# Side-chain changes in a helical minibinder designed against NEDD8

The starting design was a helical minibinder of 85 residues, modelled against the ubiquitin-like protein NEDD8. All structures and binding outcomes described here were computed, and none was measured experimentally.

Target sequence: ILVYLKTTLTGKEIEIDIEPTDKVERIKERVEEKEGIPPQQQRLIYSGKQMNDEKTAADYKILGGSVLHLVLALRGGDGLRQ

Starting design: SPEEELEERGDVAEALQFILVQVMDDKITYEEIVEKGERELEKLKNKNSLAGRKAKAIIRAAKEGKSKKEMIKIFKRDLRALVAQ

Predicted complex (target, then binder):
Amino acid sequence: ILVYLKTTLTGKEIEIDIEPTDKVERIKERVEEKEGIPPQQQRLIYSGKQMNDEKTAADYKILGGSVLHLVLALRGGDGLRQ
Amino acid sequence: SPEEELEERGDVAEALQFILVQVMDDKITYEEIVEKGERELEKLKNKNSLAGRKAKAIIRAAKEGKSKKEMIKIFKRDLRALVAQ
């Protein structure tokens, strides 16, 4: 199914093809493949809920055409936050 | 220090992105925007820093009851400023 991610920082829209059984962590990997953003810097939000890496798209009731928000951690992901 | 100030800009920028998403999805009230903005402002060592001024701008806009479109415009302006060199 096709879903659309909107980045809040730039407003760029990213089209991602996923399966309902895909975990959120896999979705972040697809974003990395397409945009080069490490999954640790990605925060995915759907319908007001921040998505947990270990849950699936189906757990959040994501359907074809759904719009997800991508928040970017500018510092403090897996990084050197000091 | 310069490192702390840069880190604070990143923290505020991340927080503003989360709030902006909730505004776009109609999942947040003006009172909640003010509350979250004030919490971020209170974390800052210098509330008159760039990060502090941008948090204050969001708080002020929400208290004034700016429209959804105007709020989004202000959020995007502030985010651009926080990530610029």
């Amino acid at each position: 199914i096709l879903v659309y991610l909107k980045t809040t920082l730039t407003g760029k829209e990213i089209e991602i093809d996923i399966e309902p059984t895909d975990k959120v962590e896999r979705i972040k990997e697809r974003v990395e493949e397409k945009e080069g953003i490490p999954p640790q810097q990605q925060r995915l939000i759907y319908s007001g809920k921040q998505m947990n890496d270990e849950k699936t798209a189906a757990d959040y009731k994501i359907l074809g055409g759904s719009v997800l928000h991508l928040v970017l951690a500018l510092r403090g992901g897996d990084g050197l936050r000091q | 220090s310069p490192e702390e100030e840069l880190e604070e800009r990143g923290d505020v920028a991340e927080a503003l992105q989360f709030i902006l998403v909730q505004v776009m999805d109609d999942k947040i009230t003006y009172e909640e925007i003010v509350e979250k903005g004030e919490r971020e402002l209170e974390k800052l060592k210098n509330k008159n820093s760039l990060a502090g001024r941008k948090a204050k701008a969001i708080i002020r806009a929400a208290k004034e009851g700016k429209s959804k479109k105007e709020m989004i415009k202000i959020f995007k302006r502030d985010l651009r400023a926080l990530v610029a060199q």

The binder laid its first helix across the target's β-sheet. Binder Glu14 formed a salt bridge with target Arg43 and rested against Ala73. Binder Gln17 hydrogen-bonded to target Thr8 and the backbone of Leu72, and packed against Leu9 and Val71. Binder Phe18 covered target Arg43, Ile45, Gln50 and Val71, while binder Val21 lay on Ile45 and His69. The same histidine touched binder Met24 and hydrogen-bonded to binder Asp25. From the binder's fourth helix, Leu79 and Val83 met target Leu9, with Val83 also reaching Leu74.

Each variant was made from the working design, the best found up to that point, and compared with it. All changes were in the binder.

## E14D+L20H+M24E+D25E

E14D+L20H+M24E+D25E was predicted to be a setback. The model could not place this variant reliably, so its contacts were unknown. Shortening binder Glu14 may have strained the salt bridge to target Arg43, and Glu24 put a charge where methionine had packed against target His69. Binder Leu20 had only grazed target Thr8. No single change could be blamed, and the starting design was kept.

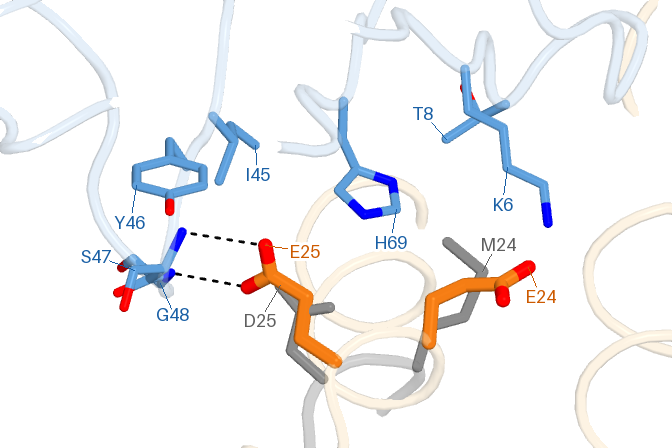
D25E and M24E near target Ser47, Gly48 and His69, with old side chains in gray, new ones in orange and target residues in blue. Dashes in these pictures mark polar contacts in a single prediction; a bond that most other predictions lack is treated as absent in the text.

## G10A+V21A+D25E+V34I

With G10A+V21A+D25E+V34I swapped in, the design ended up a stronger binder in the prediction. Binder Gly10 had hardly reached target Leu74, whereas Ala10 packed against both Leu74 and Arg75. Binder Ala21 retained the contacts that valine had made with target Ile45 and His69. Binder Glu25 gave up the aspartate's hydrogen bond to His69 but still lay against the ring, and it now bonded to the backbone of target Ser47 and Gly48.

That target loop also gained a backbone hydrogen bond from binder Gln22 and packing from binder Lys27. Position 34, in the binder's second helix, stayed out of contact. A smaller residue at 21 and a longer one at 25 may have let the helix settle against the loop, although neither change was tested alone. All four were carried forward.

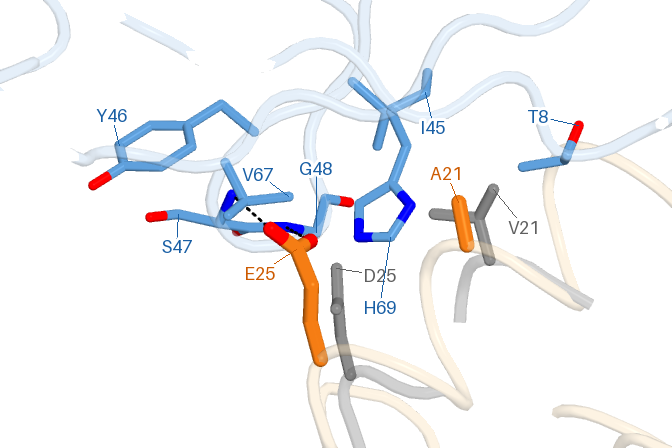
D25E and V21A beside target Ile45, Ser47, Gly48 and His69.

## Q17Y+M24L

Once Q17Y+M24L was introduced, the binder was expected to hold the target far more loosely, and no dependable pose emerged. The amide of binder Gln17 had linked target Thr8 with the Leu72 backbone, an arrangement that a bulky tyrosine was unlikely to reproduce. Leucine for binder Met24, beside target His69, looked the milder change, but the two were not separated. Neither was kept.

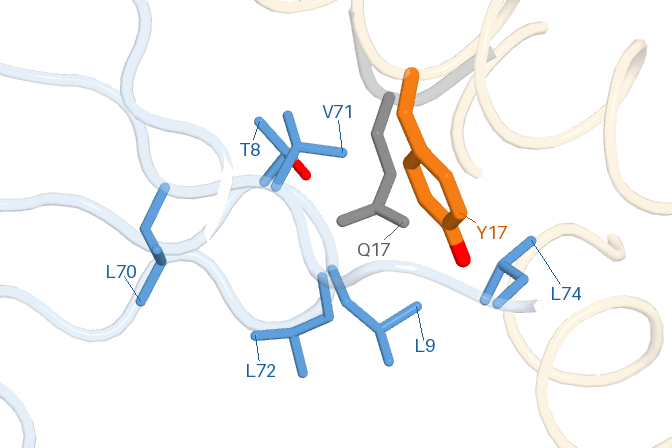
Q17Y among target Thr8, Leu9, Val71 and Leu72.

## D11Y+E25P

Edited by D11Y+E25P, the binder was predicted to bind much less strongly, and its position on the target became uncertain. Tyrosine removed the charge with which binder Asp11 had paired with target Arg75. Proline could not supply the bonds from binder Glu25 to the target's Ser47–Gly48 backbone, and it also tends to disrupt helices. The pair was discarded.

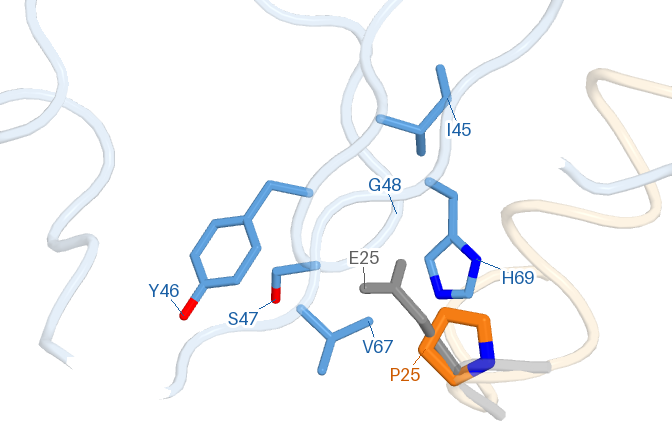
E25P next to target Ser47, Gly48 and His69.

## E25L

The E25L variant was computed to be a far worse binder than the working design, with no well-defined pose. Leucine suits a helix and could in principle pack against target His69, but its side chain cannot form hydrogen bonds. This single change therefore suggested that the polar tip of binder Glu25 was what held the target's Ser47–Gly48 loop. Glutamate was retained.

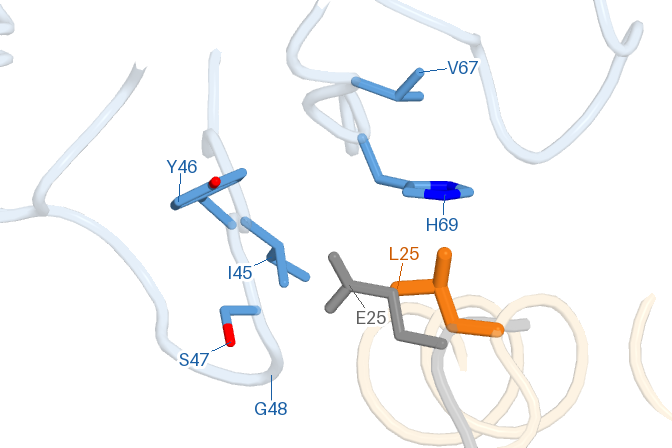
E25L with target Ile45, Ser47, Gly48 and His69.

## M24I+A57E

M24I+A57E was predicted to be an improvement. Binder Ile24 packed against target His69, as methionine had, and position 57 in the binder's third helix made no lasting target contact as either residue. The less flexible isoleucine may have offered a firmer surface, but the contacts did not explain the gain or show which change produced it. Both entered the working design.

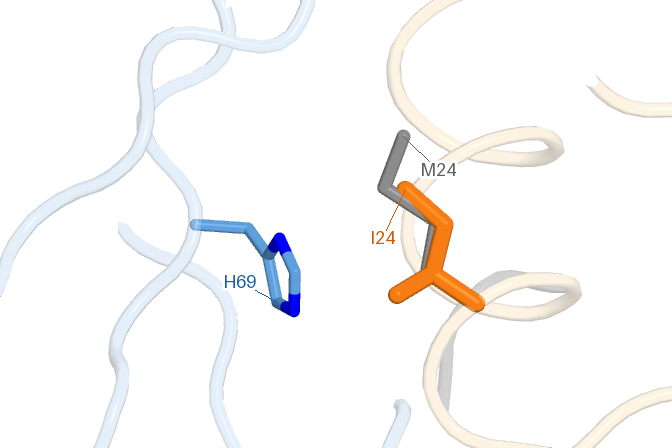
M24I alongside target His69.

## D11E+Q17M+F18I+V83M

Swapping in D11E+Q17M+F18I+V83M left a much weaker binder in the model, and one that could not be docked with confidence. Binder Met17 lacked the amide that had bonded to target Thr8 and Leu72, which made it a plausible cause. The other changes preserved charge or hydrophobicity but altered shape, at binder Asp11 (paired with target Arg75), Phe18 (on target Ile45 and Gln50) and Val83 (on target Leu9 and Leu80). Their shares of the loss were unknown, and none was kept.

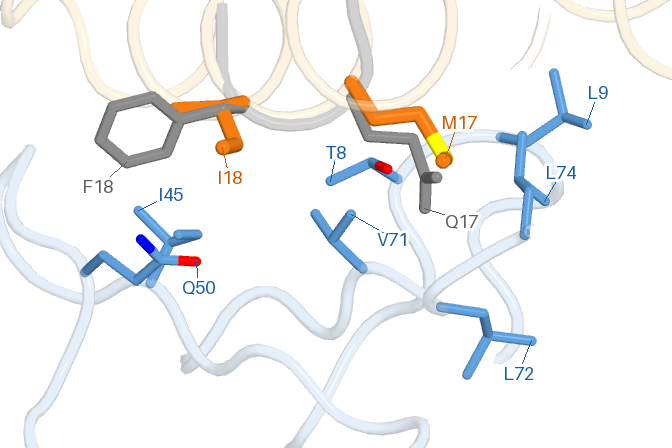
Q17M and F18I near target Thr8, Leu9, Ile45, Gln50 and Leu72.

## E25H

With E25H in place, predicted binding was far looser, and the model settled on no trustworthy arrangement. Histidine can form hydrogen bonds, so polarity alone seemed insufficient at binder position 25. A flexible side chain ending in a carboxylate probably suited the backbone NH groups of target Ser47 and Gly48 better than a largely neutral ring. The working design was unchanged.

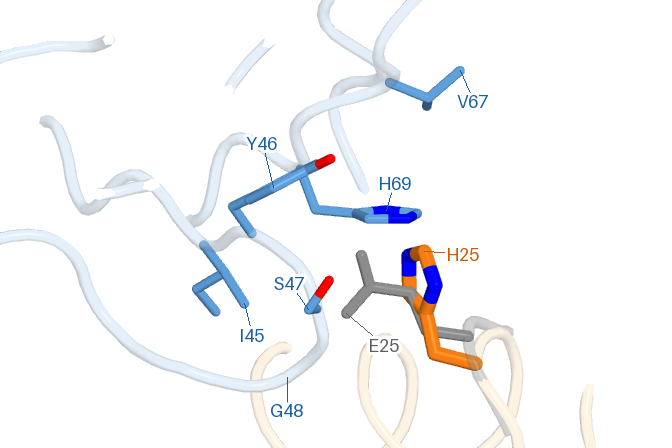
E25H facing target Ser47, Gly48 and His69.

## E14K

After the E14K change, the binder was expected to bind far less strongly. It adopted a different pose, in which Lys14 had no persistent target contact. Binder Glu14 had paired with target Arg43 and packed against Ala73, so the charge reversal probably replaced an anchoring attraction with repulsion. Lysine was rejected.

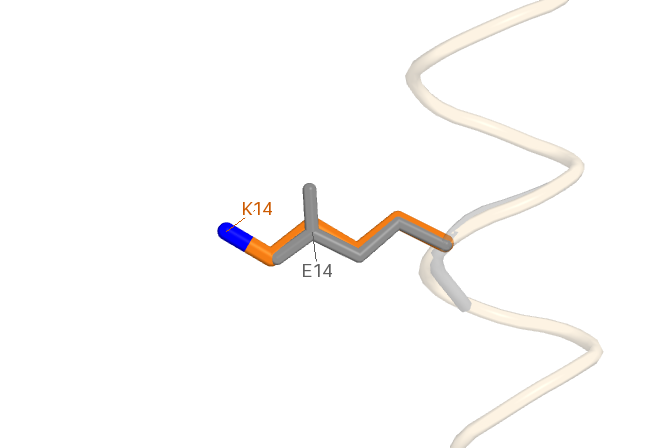
E14K, with the old binder superimposed on the new pose and no target residue near enough to draw.

## R80K

The R80K variant was a better binder than the working design, according to the prediction. Neither arginine nor lysine at this position in the binder's fourth helix touched the target consistently, and the charge was conserved. The contacts offered no explanation, but the change was carried forward.

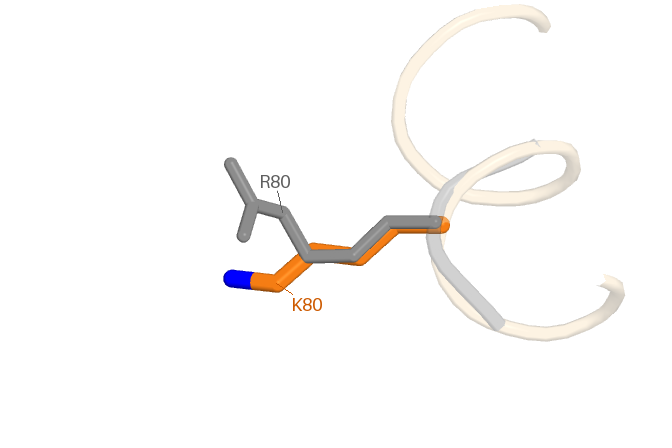
R80K, with no target residue close enough to be shown.

## D11G+L20Y+A21G+E25R

D11G+L20Y+A21G+E25R was predicted to be a major setback and yielded no reliable complex. The binder lost the acid at 11 that had paired with target Arg75 and the methyl at 21 that had touched target Ile45 and His69. It also reversed the charge at 25, facing the target's Ser47–Gly48 loop, and gained bulk at 20, near target Thr8. Two new glycines may additionally have destabilized the helix. The set was dropped.

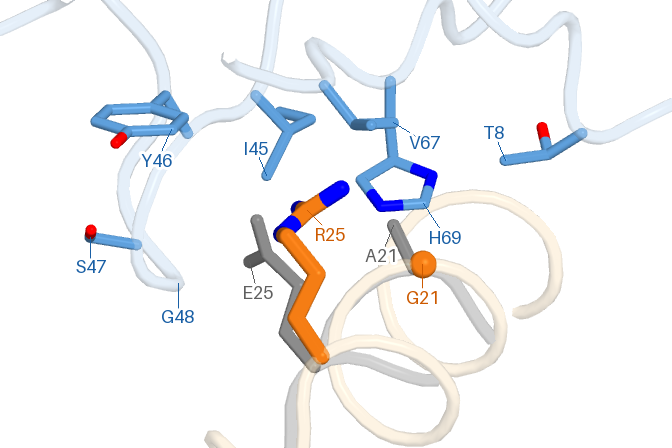
E25R and A21G, overlaid on the earlier design's pose, near target Ile45, Ser47, Gly48 and His69.

## A13I

With A13I swapped in, the design ended up with stronger predicted binding. Binder Ala13 had only brushed target Leu74, whereas isoleucine packed against it. A medium-sized aliphatic side chain apparently filled the gap beside this hydrophobic residue in the target's tail. Because the change was made alone, the gain could be assigned to it, and Ile13 joined the working design.

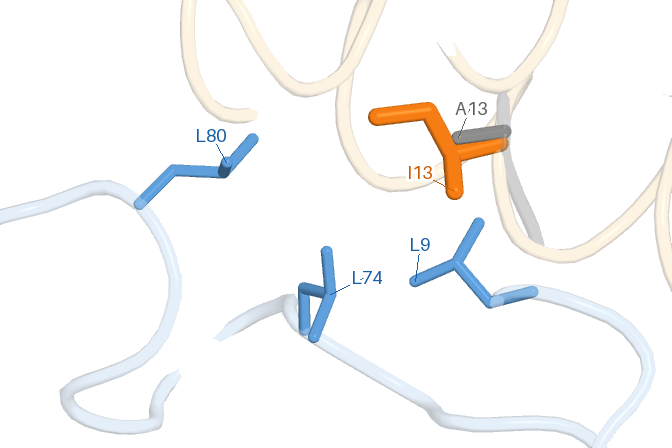
A13I near target Leu9, Leu74 and Leu80.

## D78L

Once D78L was introduced, the binder was computed to bind about as before. Position 78, in the binder's fourth helix, had no steady contact with the target as aspartate or as leucine, so the added hydrophobic surface presumably found nothing on the target to cover. The working design kept Asp78.

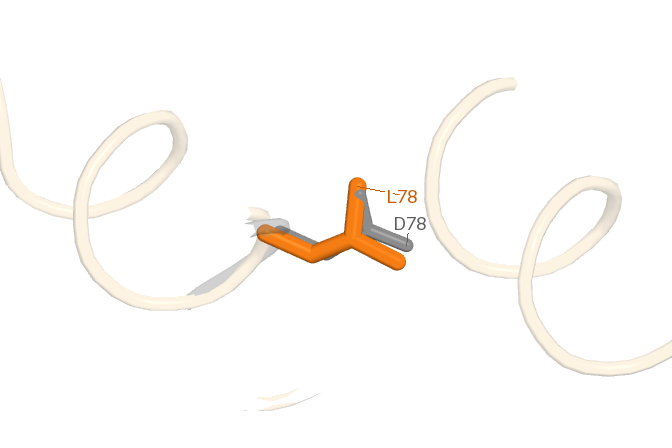
D78L, with no target residue within drawing distance.

## A10Y+E14N+Q17R+I24V

Edited by A10Y+E14N+Q17R+I24V, the binder was predicted to bind much less strongly, and its placement was unresolved. Binder Asn14 had no charge to pair with target Arg43, and Arg17 put a long cation where glutamine had fitted between target Thr8 and Leu72. Binder Tyr10 may have crowded target Leu74 and Arg75, while Val24 offered less surface to target His69. These effects could not be disentangled, and all four changes were discarded.

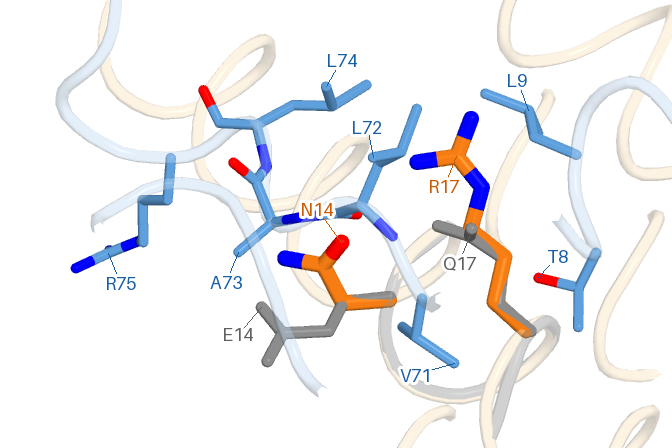
Q17R and E14N, overlaid on the earlier design's pose, near target Thr8, Val71, Leu72 and Ala73.

## F18V

The F18V variant was modelled as about as good a binder as the working design. By this stage binder Phe18 packed only against target Ile45, and valine kept that contact while also touching target Val71. A smaller hydrophobic residue thus seemed sufficient here. With no clear gain, phenylalanine stayed.

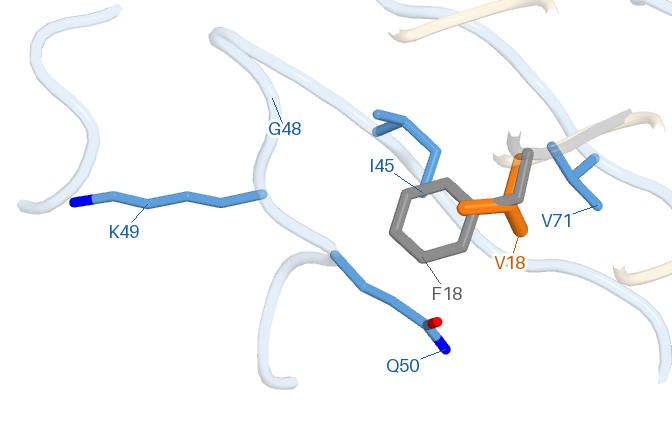
F18V beside target Ile45, Gln50 and Val71.

## E14A

E14A was predicted to be a severe setback, leaving no credible pose. Alanine removed the binder's carboxylate without adding bulk or an opposing charge. Taken with E14K, this indicated that losing the glutamate, and with it the salt bridge to target Arg43, was damaging even without repulsion. Binder Glu14 was retained.

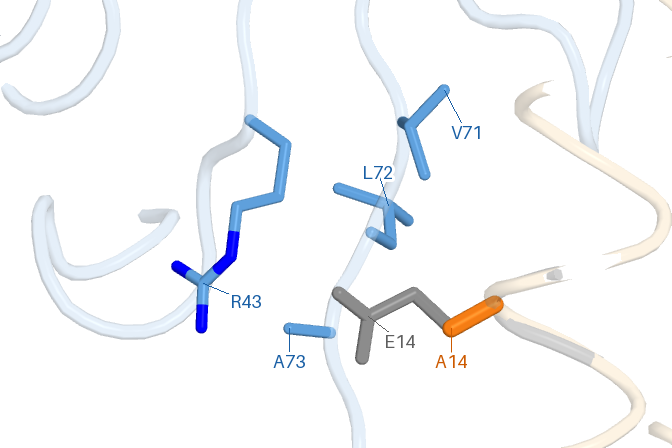
E14A, overlaid on the earlier design's pose, near target Arg43, Val71 and Ala73.

## L6M+E14V+E25A+K27G

Swapping in L6M+E14V+E25A+K27G gave a far weaker binder in the prediction, with no dependable binding mode. Binder Glu14 and Glu25 were removed together, and each had already proved sensitive to single changes. Glycine also eliminated the side chain of binder Lys27, a loop residue that had packed against target Ser47 and Gly48. Binder Leu6 had made only glancing contact with target Leu80. The variant was not adopted.

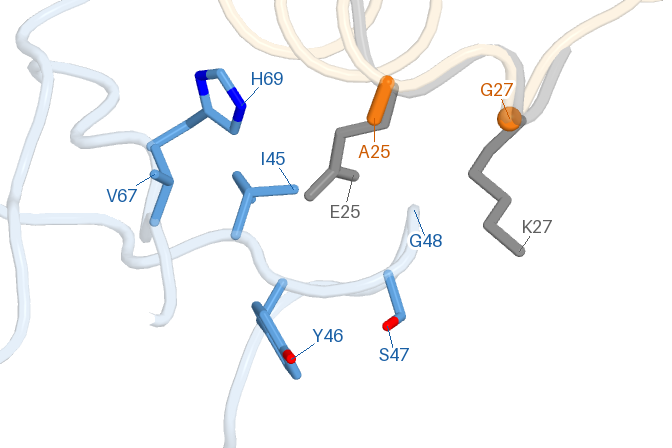
E25A and K27G, overlaid on the earlier design's pose, near target Ser47, Gly48 and His69.

## I13W+Q22H

With I13W+Q22H in place, the binder was expected to hold the target far more loosely, and the model could not position it with confidence. Tryptophan may have overfilled the space that binder Ile13 occupied beside target Leu74. Histidine may equally have failed to reproduce the hydrogen bond from binder Gln22 to the backbone of target Gly48. Neither change was isolated or kept.

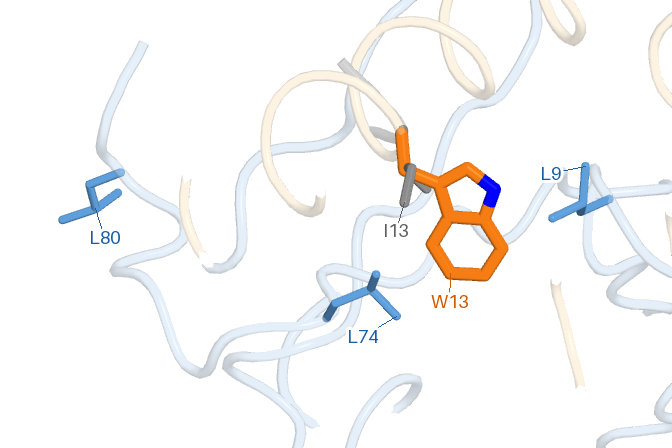
I13W near target Leu9, Leu74 and Leu80.

## The final design and what the target favored

The best design was the one obtained with A13I, and it carried G10A+A13I+V21A+M24I+D25E+V34I+A57E+R80K relative to the start. It was predicted to bind far better than the starting design, and its interface was modelled with confidence.

Final design: SPEEELEERADVIEALQFILAQVIEDKITYEEIIEKGERELEKLKNKNSLAGRKAKEIIRAAKEGKSKKEMIKIFKRDLKALVAQ

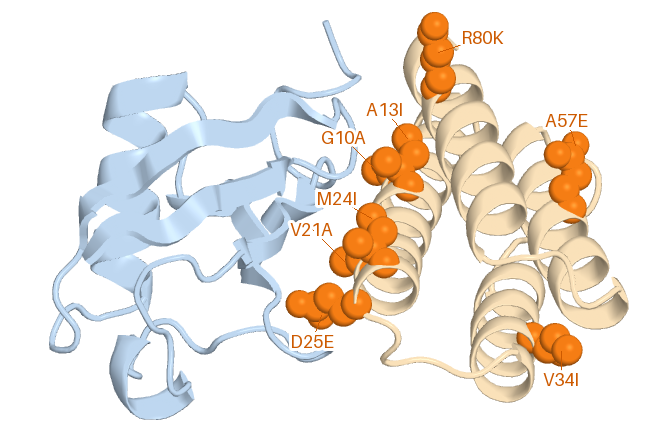
The final complex, with the target in pale blue, the binder in pale orange and side chains that differ from the start as orange spheres.

The predictions favored a helix anchored to NEDD8 by precisely placed polar groups. Single changes gave the clearest support to binder Glu14, paired with target Arg43, and binder Glu25, bonded to the target's Ser47–Gly48 backbone. Binder Gln17, linking target Thr8 and Leu72, also appeared important, although it was only replaced alongside other residues. The same caveat applied to binder Gln22 and Lys27 at target Gly48, and to binder Asp11, which joined binder Glu7 in pairing with target Arg75.

Around these anchors, the predictions favored small or medium hydrophobic side chains. Binder Ala10 and Ile13 met target Leu74, binder Ala21 and Ile24 met target His69, and binder Leu79 and Val83 met target Leu9. Over target Ile45, phenylalanine and valine served about equally at binder position 18.

The predictions argued most firmly against removing or reversing the negative charge at binder positions 14 and 25. Variants that placed large aromatics at 10, 11, 13, 17 or 20, or glycine or proline in the first helix, also fared poorly, though always with other changes present.